The target is a bacterial pyridine nucleotide-disulfide oxidoreductase.

Target sequence: MQFTYISLDDFRIVRDGLLGDGKRSTRDRQNVPYSVFMTPPLSRVGLTEEQARASGATVQVVTLPVAAIPRARVMNDTRGVLKAVVDVNTQRIVGGSLLCVDSHEMINIVKTVMDADLPYTVLRDQIFTHPTMSESLNDLFSLIK

Starting minibinder: DDLEDFFLEFYEAAEKLKDNGNPSDAKKYFKKFMKEFEETFGPEFAEYYRDDLKEMFELVLNQ

Backbone model:
């Protein structure tokens, strides 16, 4: 259970490393991904919708029901929803909240694109293996207009 | 352990409120949960997670 393995000391060390420089932004703190291993697991990275709007960014928020995902249907585990927050002006992913089976793996893909400073269109257009939970990132980010 | 138990209770309550609750009950529950979370883990930890927990709760409620 990944969240239960993130001890208070481990979390404090990561937070202190980011803040101890005195040079890291609040956004940098929010880019640390994590998972809560409930059923289905929930994994997050970046800002919440509320935080993104409060920052003054012009954002688009999209959601995809897990029932629409072919791999989830194959596994008969269609509980949950995927959510992404994208900055309209920069096309950058600002945050993601994935409630679904295998979200703890999928969130690392989102984190990697965010760290590489790439537009969301990389995930929209990437060729994923089929049927996988991660291919749903095509569908999720295709909802951005 | 204690954190896992809090999130398990949190998810179960959100599912129940999704099915059987109203918006006022959901808001009351979240306030109570945050108070208990703060009492257990301290105000700095609770402040750090407040926005995330709110997003998670609303995501489950609105799925």
């Amino acid at each position: 259970m990944q969240f239960t393995y993130i001890s208070l000391d481990d979390f404090r060390i990561v937070r202190d490393g980011l803040l101890g420089d005195g040079k890291r932004s609040t956004r940098d703190r929010q880019n640390v991904p994590y998972s809560v291993f409930m059923t289905p697991p929930l994994s997050r990275v970046g800002l919440t919708e509320e935080q993104a709007r409060a920052s003054g960014a012009t954002v688009q928020v999209v959601t995809l029901p897990v029932a629409a995902i072919p791999r989830a249907r194959v596994m008969n585990d269609t509980r949950g929803v995927l959510k992404a927050v994208v900055d309209v002006n920069t096309q950058r992913i600002v945050g993601g909240s994935l409630l679904c089976v295998d979200s703890h793996e999928m969130i690392n893909i989102v984190k990697t694109v965010m760290d590489a400073d790439l537009p969301y269109t990389v995930l929209r257009d990437q060729i994923f293996t089929h049927p996988t939970m991660s291919e749903s990132l095509n569908d999720l980010f295709s909802l951005i207009k | 352990d204690d954190l896992e138990d809090f999130f398990l209770e949190f998810y179960e309550a959100a599912e129940k409120l999704k099915d059987n609750g109203n918006p006022s009950d959901a808001k009351k529950y979240f306030k109570k949960f945050m108070k208990e979370f703060e009492e257990t883990f301290g105000p700095e930890f609770a402040e750090y997670y407040r926005d995330d927990l709110k997003e998670m709760f609303e995501l489950v409620l609105n799925q």

Every structure and outcome here is computed by modelling, with nothing measured.

Is the binder variant D52N+M56L beneficial, detrimental or neutral? In the binder's third helix, D52 hydrogen-bonds to target Y34 and forms a salt bridge with target R44, while M56 rests against target Y34, L42 and R44.

Prediction: Strongly detrimental, so the starting design remains the running best. The variant has no reliable modelled pose. Asparagine gives up the charge that pairs with the arginine, and branched leucine may fit less well than flexible methionine; either could be responsible.

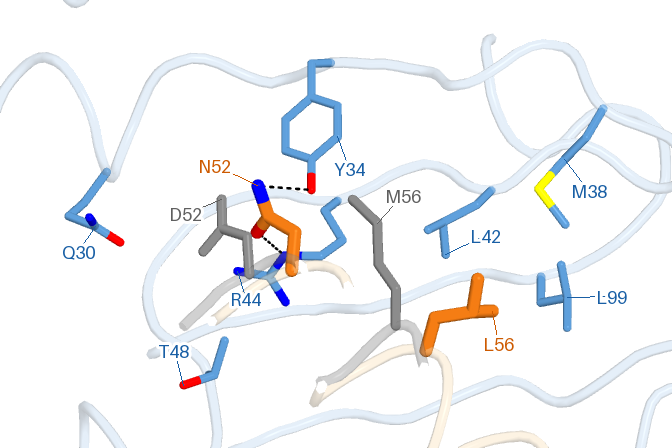
D52N+M56L near target Y34, L42 and R44, with old side chains gray, new ones orange and target residues blue. Only one of the repeated predictions is pictured each time, with dashes for its possible hydrogen bonds; the text follows the consensus of the predictions, so the two can differ.

Would D1E+Q63K likely compromise the binder's hold? At the binder's two ends, D1 grazes target T4, and Q63 touches target V81 and hydrogen-bonds to the backbone of target G80.

Prediction: Unlikely; the hold probably stays the same, and neither edit is kept. E1 finds no lasting partner, and K63 retains only the V81 contact. The pose shifts and binder Y11 bonds to the G80 backbone instead, perhaps compensating.

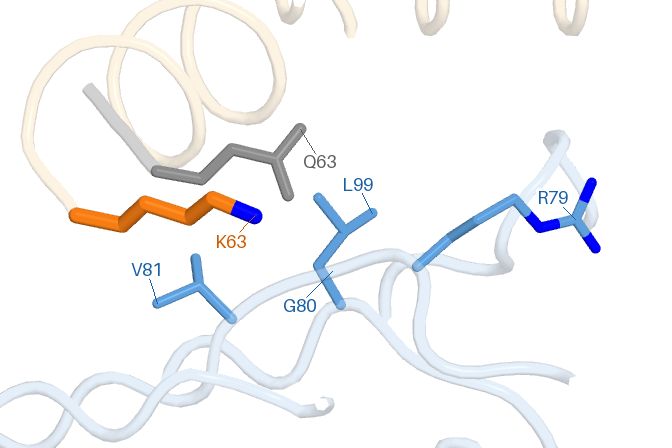
Q63K beside target R79, G80 and V81.

Is E44F+Q63E favourable or unfavourable for binding? Binder E44, in the third helix, has no persistent target contact, while Q63 meets target G80 and V81.

Prediction: Unfavourable, and both edits are dropped. No dependable pose emerges, so contacts cannot explain the loss. Phenylalanine may leave a greasy ring exposed, or glutamate may suit the chain's end less well than glutamine or lysine.

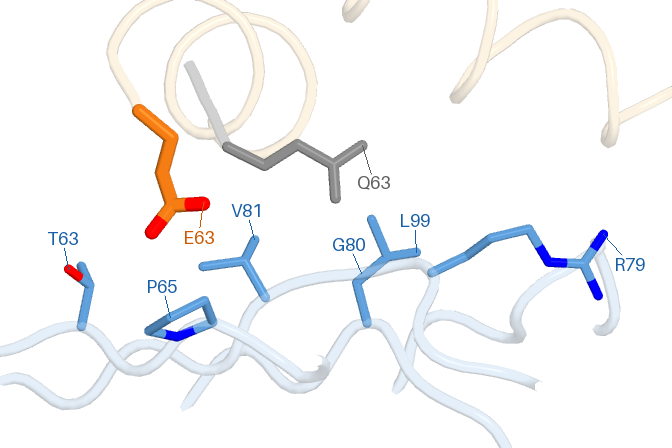
Q63E near target R79, G80 and V81.

Which label fits E55D+L59F: beneficial, detrimental or neutral? In the third helix, E55 forms salt bridges with target R44 and K83, touches T48 and hydrogen-bonds to S97. Binder L59 lies against target V81, K83 and S97.

Prediction: Strongly detrimental; the starting design stays. The model cannot place this variant with confidence. Aspartate shortens the acid's reach and phenylalanine adds rigid bulk, but their effects cannot be separated here.

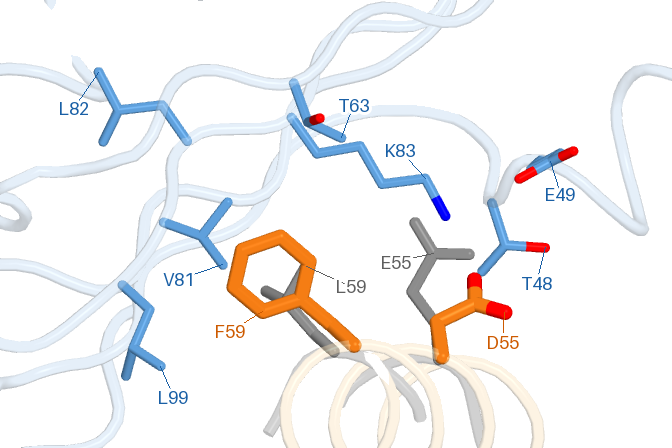
E55D+L59F laid onto the earlier design's pose, near target T48, V81 and K83.

Would Y48F likely loosen the binder's grip? Y48, in the third helix, only brushes target R29.

Prediction: Unlikely; the grip is probably unchanged, and the edit is not kept. In a shifted pose, F48 reaches target L19, while binder F7 leaves target F3 and binder M56 leaves target Y34. The tyrosine hydroxyl appears dispensable.

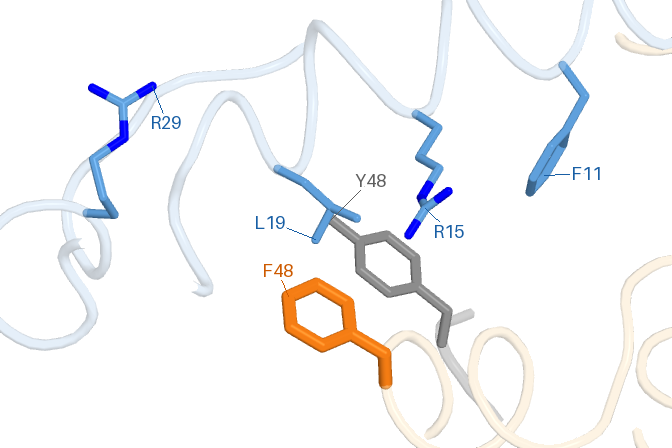
Y48F among target F11, R15, L19 and R29.

Is V60W favourable or unfavourable for binding? V60, late in the third helix, makes only glancing contact with target L99.

Prediction: Very unfavourable, and it is discarded. No trustworthy pose is found. Tryptophan is much larger than valine and plausibly crowds the interface, so a light contact need not mean spare room.

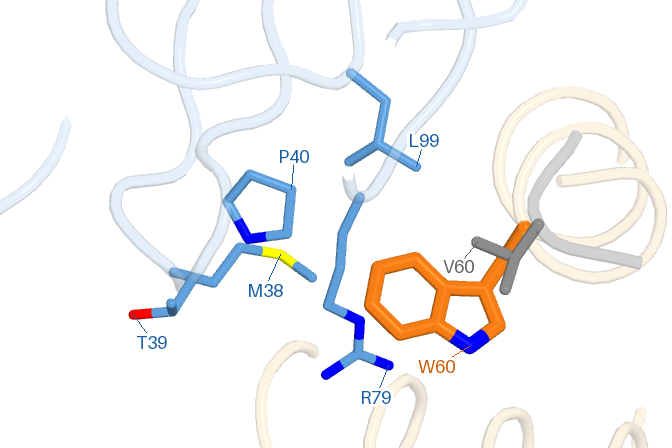
V60W near target M38, P40 and L99.

Is K28E+D51A beneficial, detrimental or neutral? K28, in the second helix, has no regular target partner. D51, in the third, touches and hydrogen-bonds to target Q51 but sits near the like-charged target E50.

Prediction: Neutral, so neither edit carries forward. E28 stays out of contact, and A51 still touches target Q51. As the pose shifts, binder Y48 gains a backbone hydrogen bond with target R29 and binder F45 leaves target F11. Relief of charge repulsion may offset the lost bond to Q51.

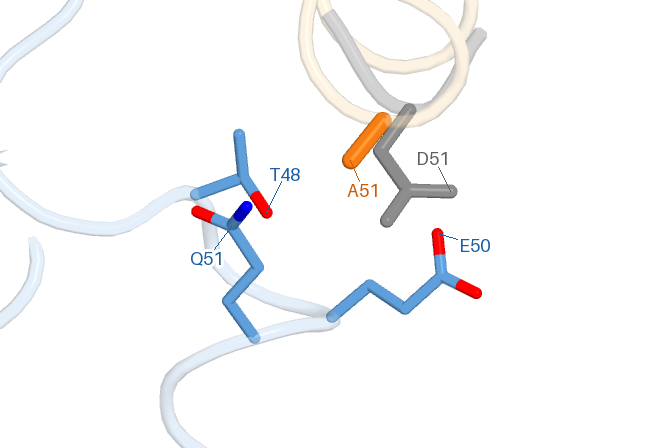
D51A beside target T48, E50 and Q51.

Would M56F likely compromise the hold? Binder M56 sits against target Y34, L42 and R44.

Prediction: Unlikely; the hold would probably tighten greatly, and this becomes the running best. F56 nestles against target M38, L42 and L99, a hydrophobic patch that a broad ring seems to fill better than methionine. Binder F7 also gains target L42 while losing F3, and binder Y49 gains target Y34. As a lone edit, M56F earns the credit.

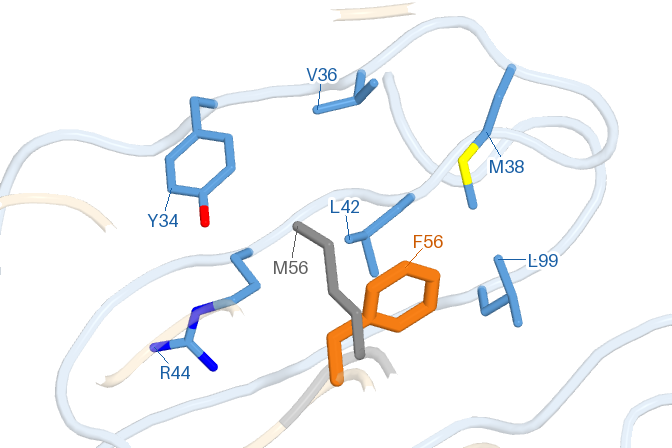
M56F among target Y34, M38, L42, R44 and L99.

With F56 in place, is F45Y+E55D favourable or unfavourable? F45, in the third helix, contacts target L8 and F11. Binder E55 pairs with target R44 and K83, touches T48, and bonds to the backbone of E49 despite their like charges.

Prediction: Neither; it looks neutral and is not adopted. Y45 moves to target L18, and D55 keeps the K83 salt bridge but loses R44. A shorter acid seems tolerable here, which casts suspicion on L59F in the earlier E55D+L59F variant, although the backgrounds differ.

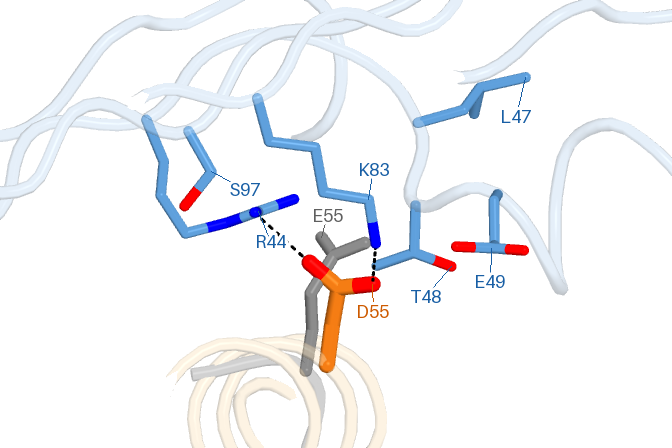
E55D near target R44, T48, E49 and K83.

Which label suits F7M+F41V: beneficial, detrimental or neutral? F7, in the first helix, leans on target V36 and L42. F41, in the second, has no consistent target contact.

Prediction: Strongly detrimental; the running best stands. M7 keeps only V36, and V41 touches target L8. The pose moves, separating binder Y11 from target P40 and binder Y49 from target Y34. Losing the two rings may weaken both the interface and the binder's own core.

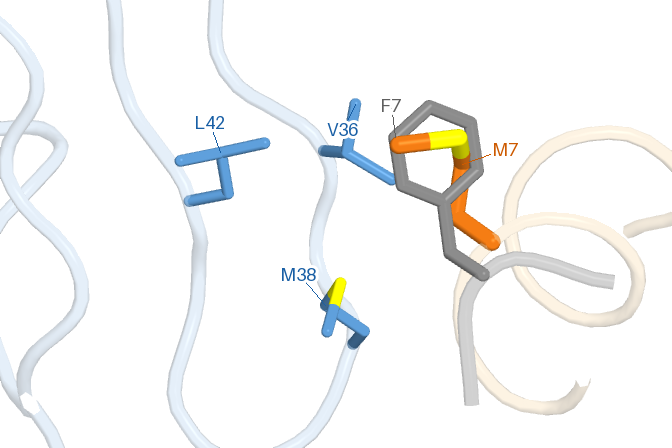
F7M near target V36, M38 and L42.

Would E4L+F45M likely weaken the hold? E4, in the first helix, lies along target M1, F37 and M38, while binder F45 meets target L8 and F11.

Prediction: Yes, likely weakening it severely, and both edits are rejected. L4 merely skims target V36, F37 and M38, and M45 has no stable target contact. Binder Y49 also loses target Y34, and binder E55 its bridge to target R44. Position 45 may need a ring, but both edits shed contacts, so the blame is uncertain.

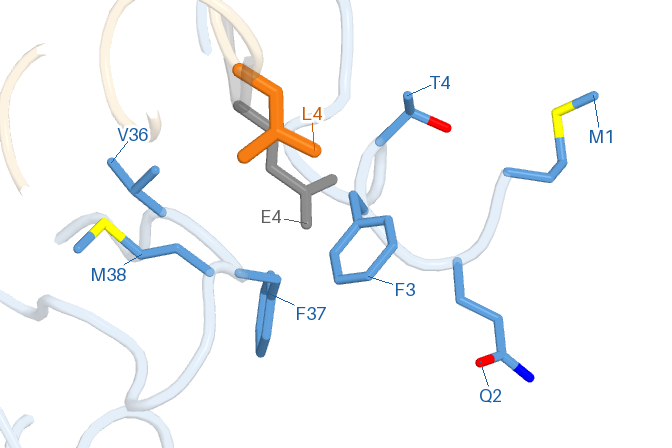
E4L near target M1, V36, F37 and M38.

Is F7V+Y49F favourable or unfavourable for binding? Binder F7 contacts target V36 and L42, and Y49, in the third helix, rests on target Y34.

Prediction: Unfavourable; neither edit is retained. V7 touches V36 and M38 but falls short of L42, whereas F49 still meets Y34. The smaller residue at 7 is the likelier cause, though the pair does not isolate it.

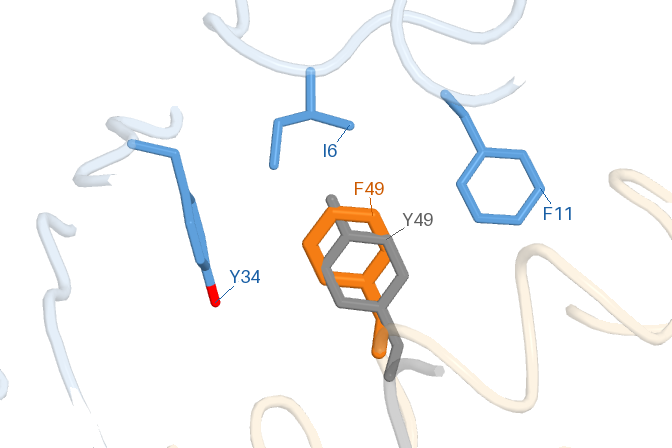
Y49F beside target I6, F11 and Y34.

Is E44D+F45Y beneficial, detrimental or neutral? Binder E44 now grazes target R15, and binder F45 sits against target L8 and F11.

Prediction: Neutral, leaving the running best unchanged. D44 makes no lasting contact, and Y45 hydrogen-bonds to target D10. Both variants carrying tyrosine at 45 hold their ground, suggesting that either aromatic ring can serve there.

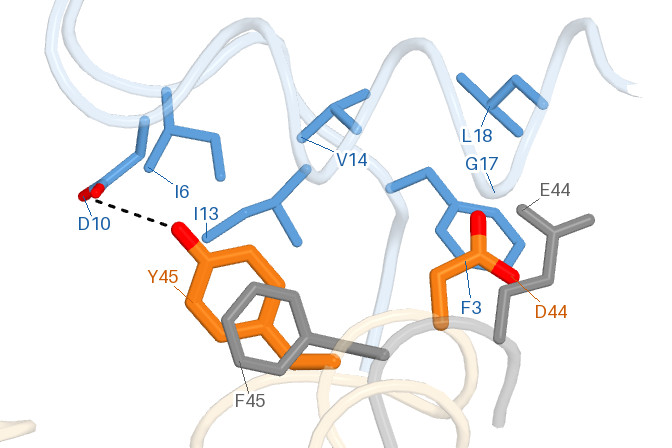
E44D+F45Y near target D10, V14 and L18.

Would F7L likely compromise the hold? The ring of binder F7 spans target V36 and L42.

Prediction: Yes, likely compromising it, so F7 stays. L7 contacts V36 and M38 but misses L42, and binder E55 loses its salt bridge with target R44. Methionine, valine and leucine all miss L42, and this single edit suggests that hydrophobicity alone cannot replace the ring's size and shape.

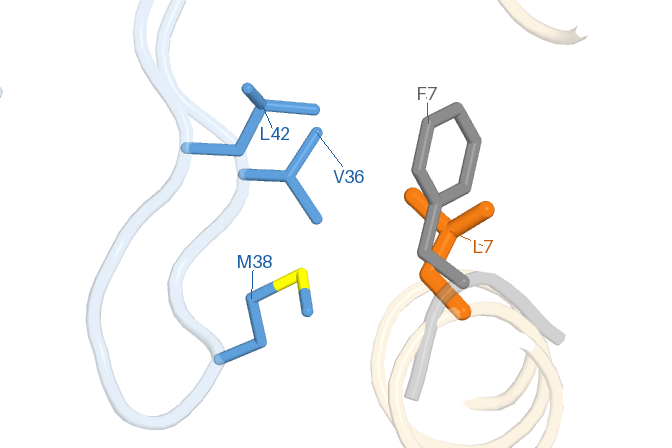
F7L near target V36, M38 and L42.

Is L8M+L59M favourable or unfavourable for binding? Binder L8, in the first helix, touches target M38, and binder L59 now touches target V81 and K83.

Prediction: Favourable, and both edits join the running best. M8 reaches target M38 and T39, and M59 adds target S97 to V81 and K83. Binder E55 also regains its hydrogen bond to S97, and binder F41 meets target F3. Long, flexible methionines may follow these surfaces better than leucines, though neither edit can be credited separately.

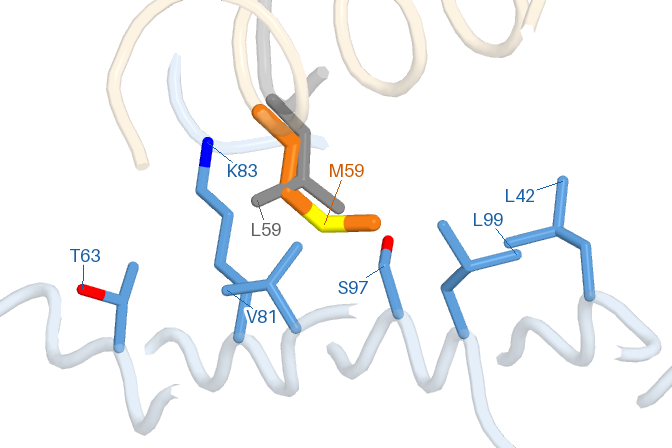
L59M among target V81, K83, S97 and L99.

Which label fits L3V+E36R: beneficial, detrimental or neutral? L3, in the first helix, now contacts target I6, while E36, in the second, has no sustained target contact.

Prediction: Beneficial, and both edits are kept. V3 still touches I6, and R36 has no steady partner, so their own contacts do not explain the gain. Binder F7 and F45 now also reach target I6, and F45 regains target L8, while binder F41 and Y48 leave target F3 and V14, respectively. The smaller valine may let neighbouring rings settle closer.

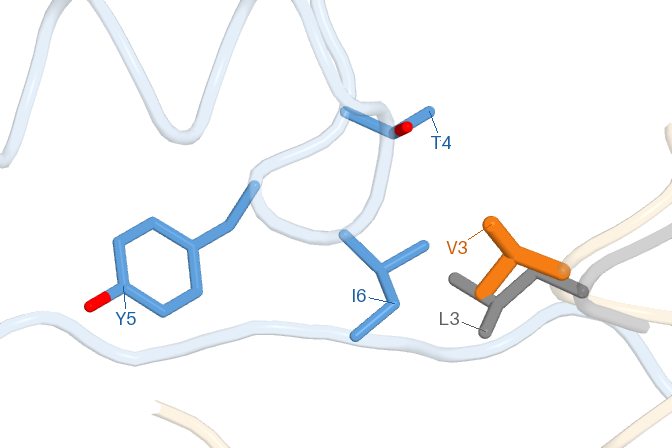
L3V beside target T4, Y5 and I6.

The best design overall carries L3V+L8M+E36R+M56F+L59M. It is predicted to bind far better than the start, with a confidently modelled interface.

Final sequence: DDVEDFFMEFYEAAEKLKDNGNPSDAKKYFKKFMKRFEETFGPEFAEYYRDDLKEFFEMVLNQ

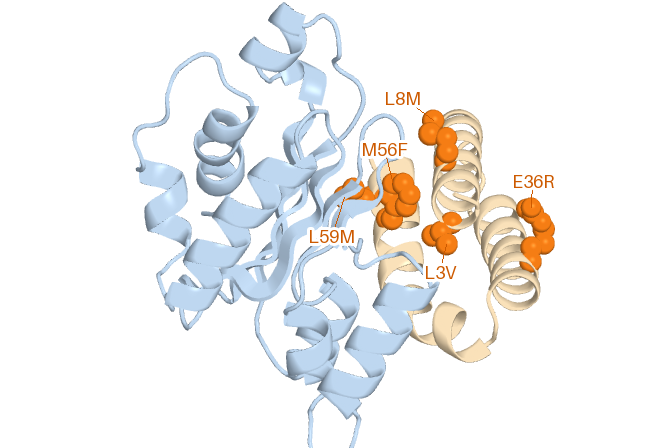
The final complex, with the target pale blue, the binder pale orange and side chains that differ from the start as orange spheres.

For this target, the predictions favor aromatic rings over the hydrophobic patch formed by target V36, M38, L42 and L99. Phenylalanines at binder positions 7 and 56 have the clearest support, and binder Y11 lies alongside them on target M38, P40 and L99. A ring at binder 45 appears to suit target I6, L8 and F11, with another at 49 against target Y34. Methionines at binder 8 and 59 are favored as a pair, as are V3 and R36.

The polar contacts appear to call for acids at binder 52 and 55, facing target R44 and K83, while binder K54 pairs with target E50. The predictions argue against smaller aliphatic residues at binder 7 and tryptophan at 60. Less certainly, because these edits came in pairs, they also discourage phenylalanine at 59, losing the ring at 45 and removing the charge at 52.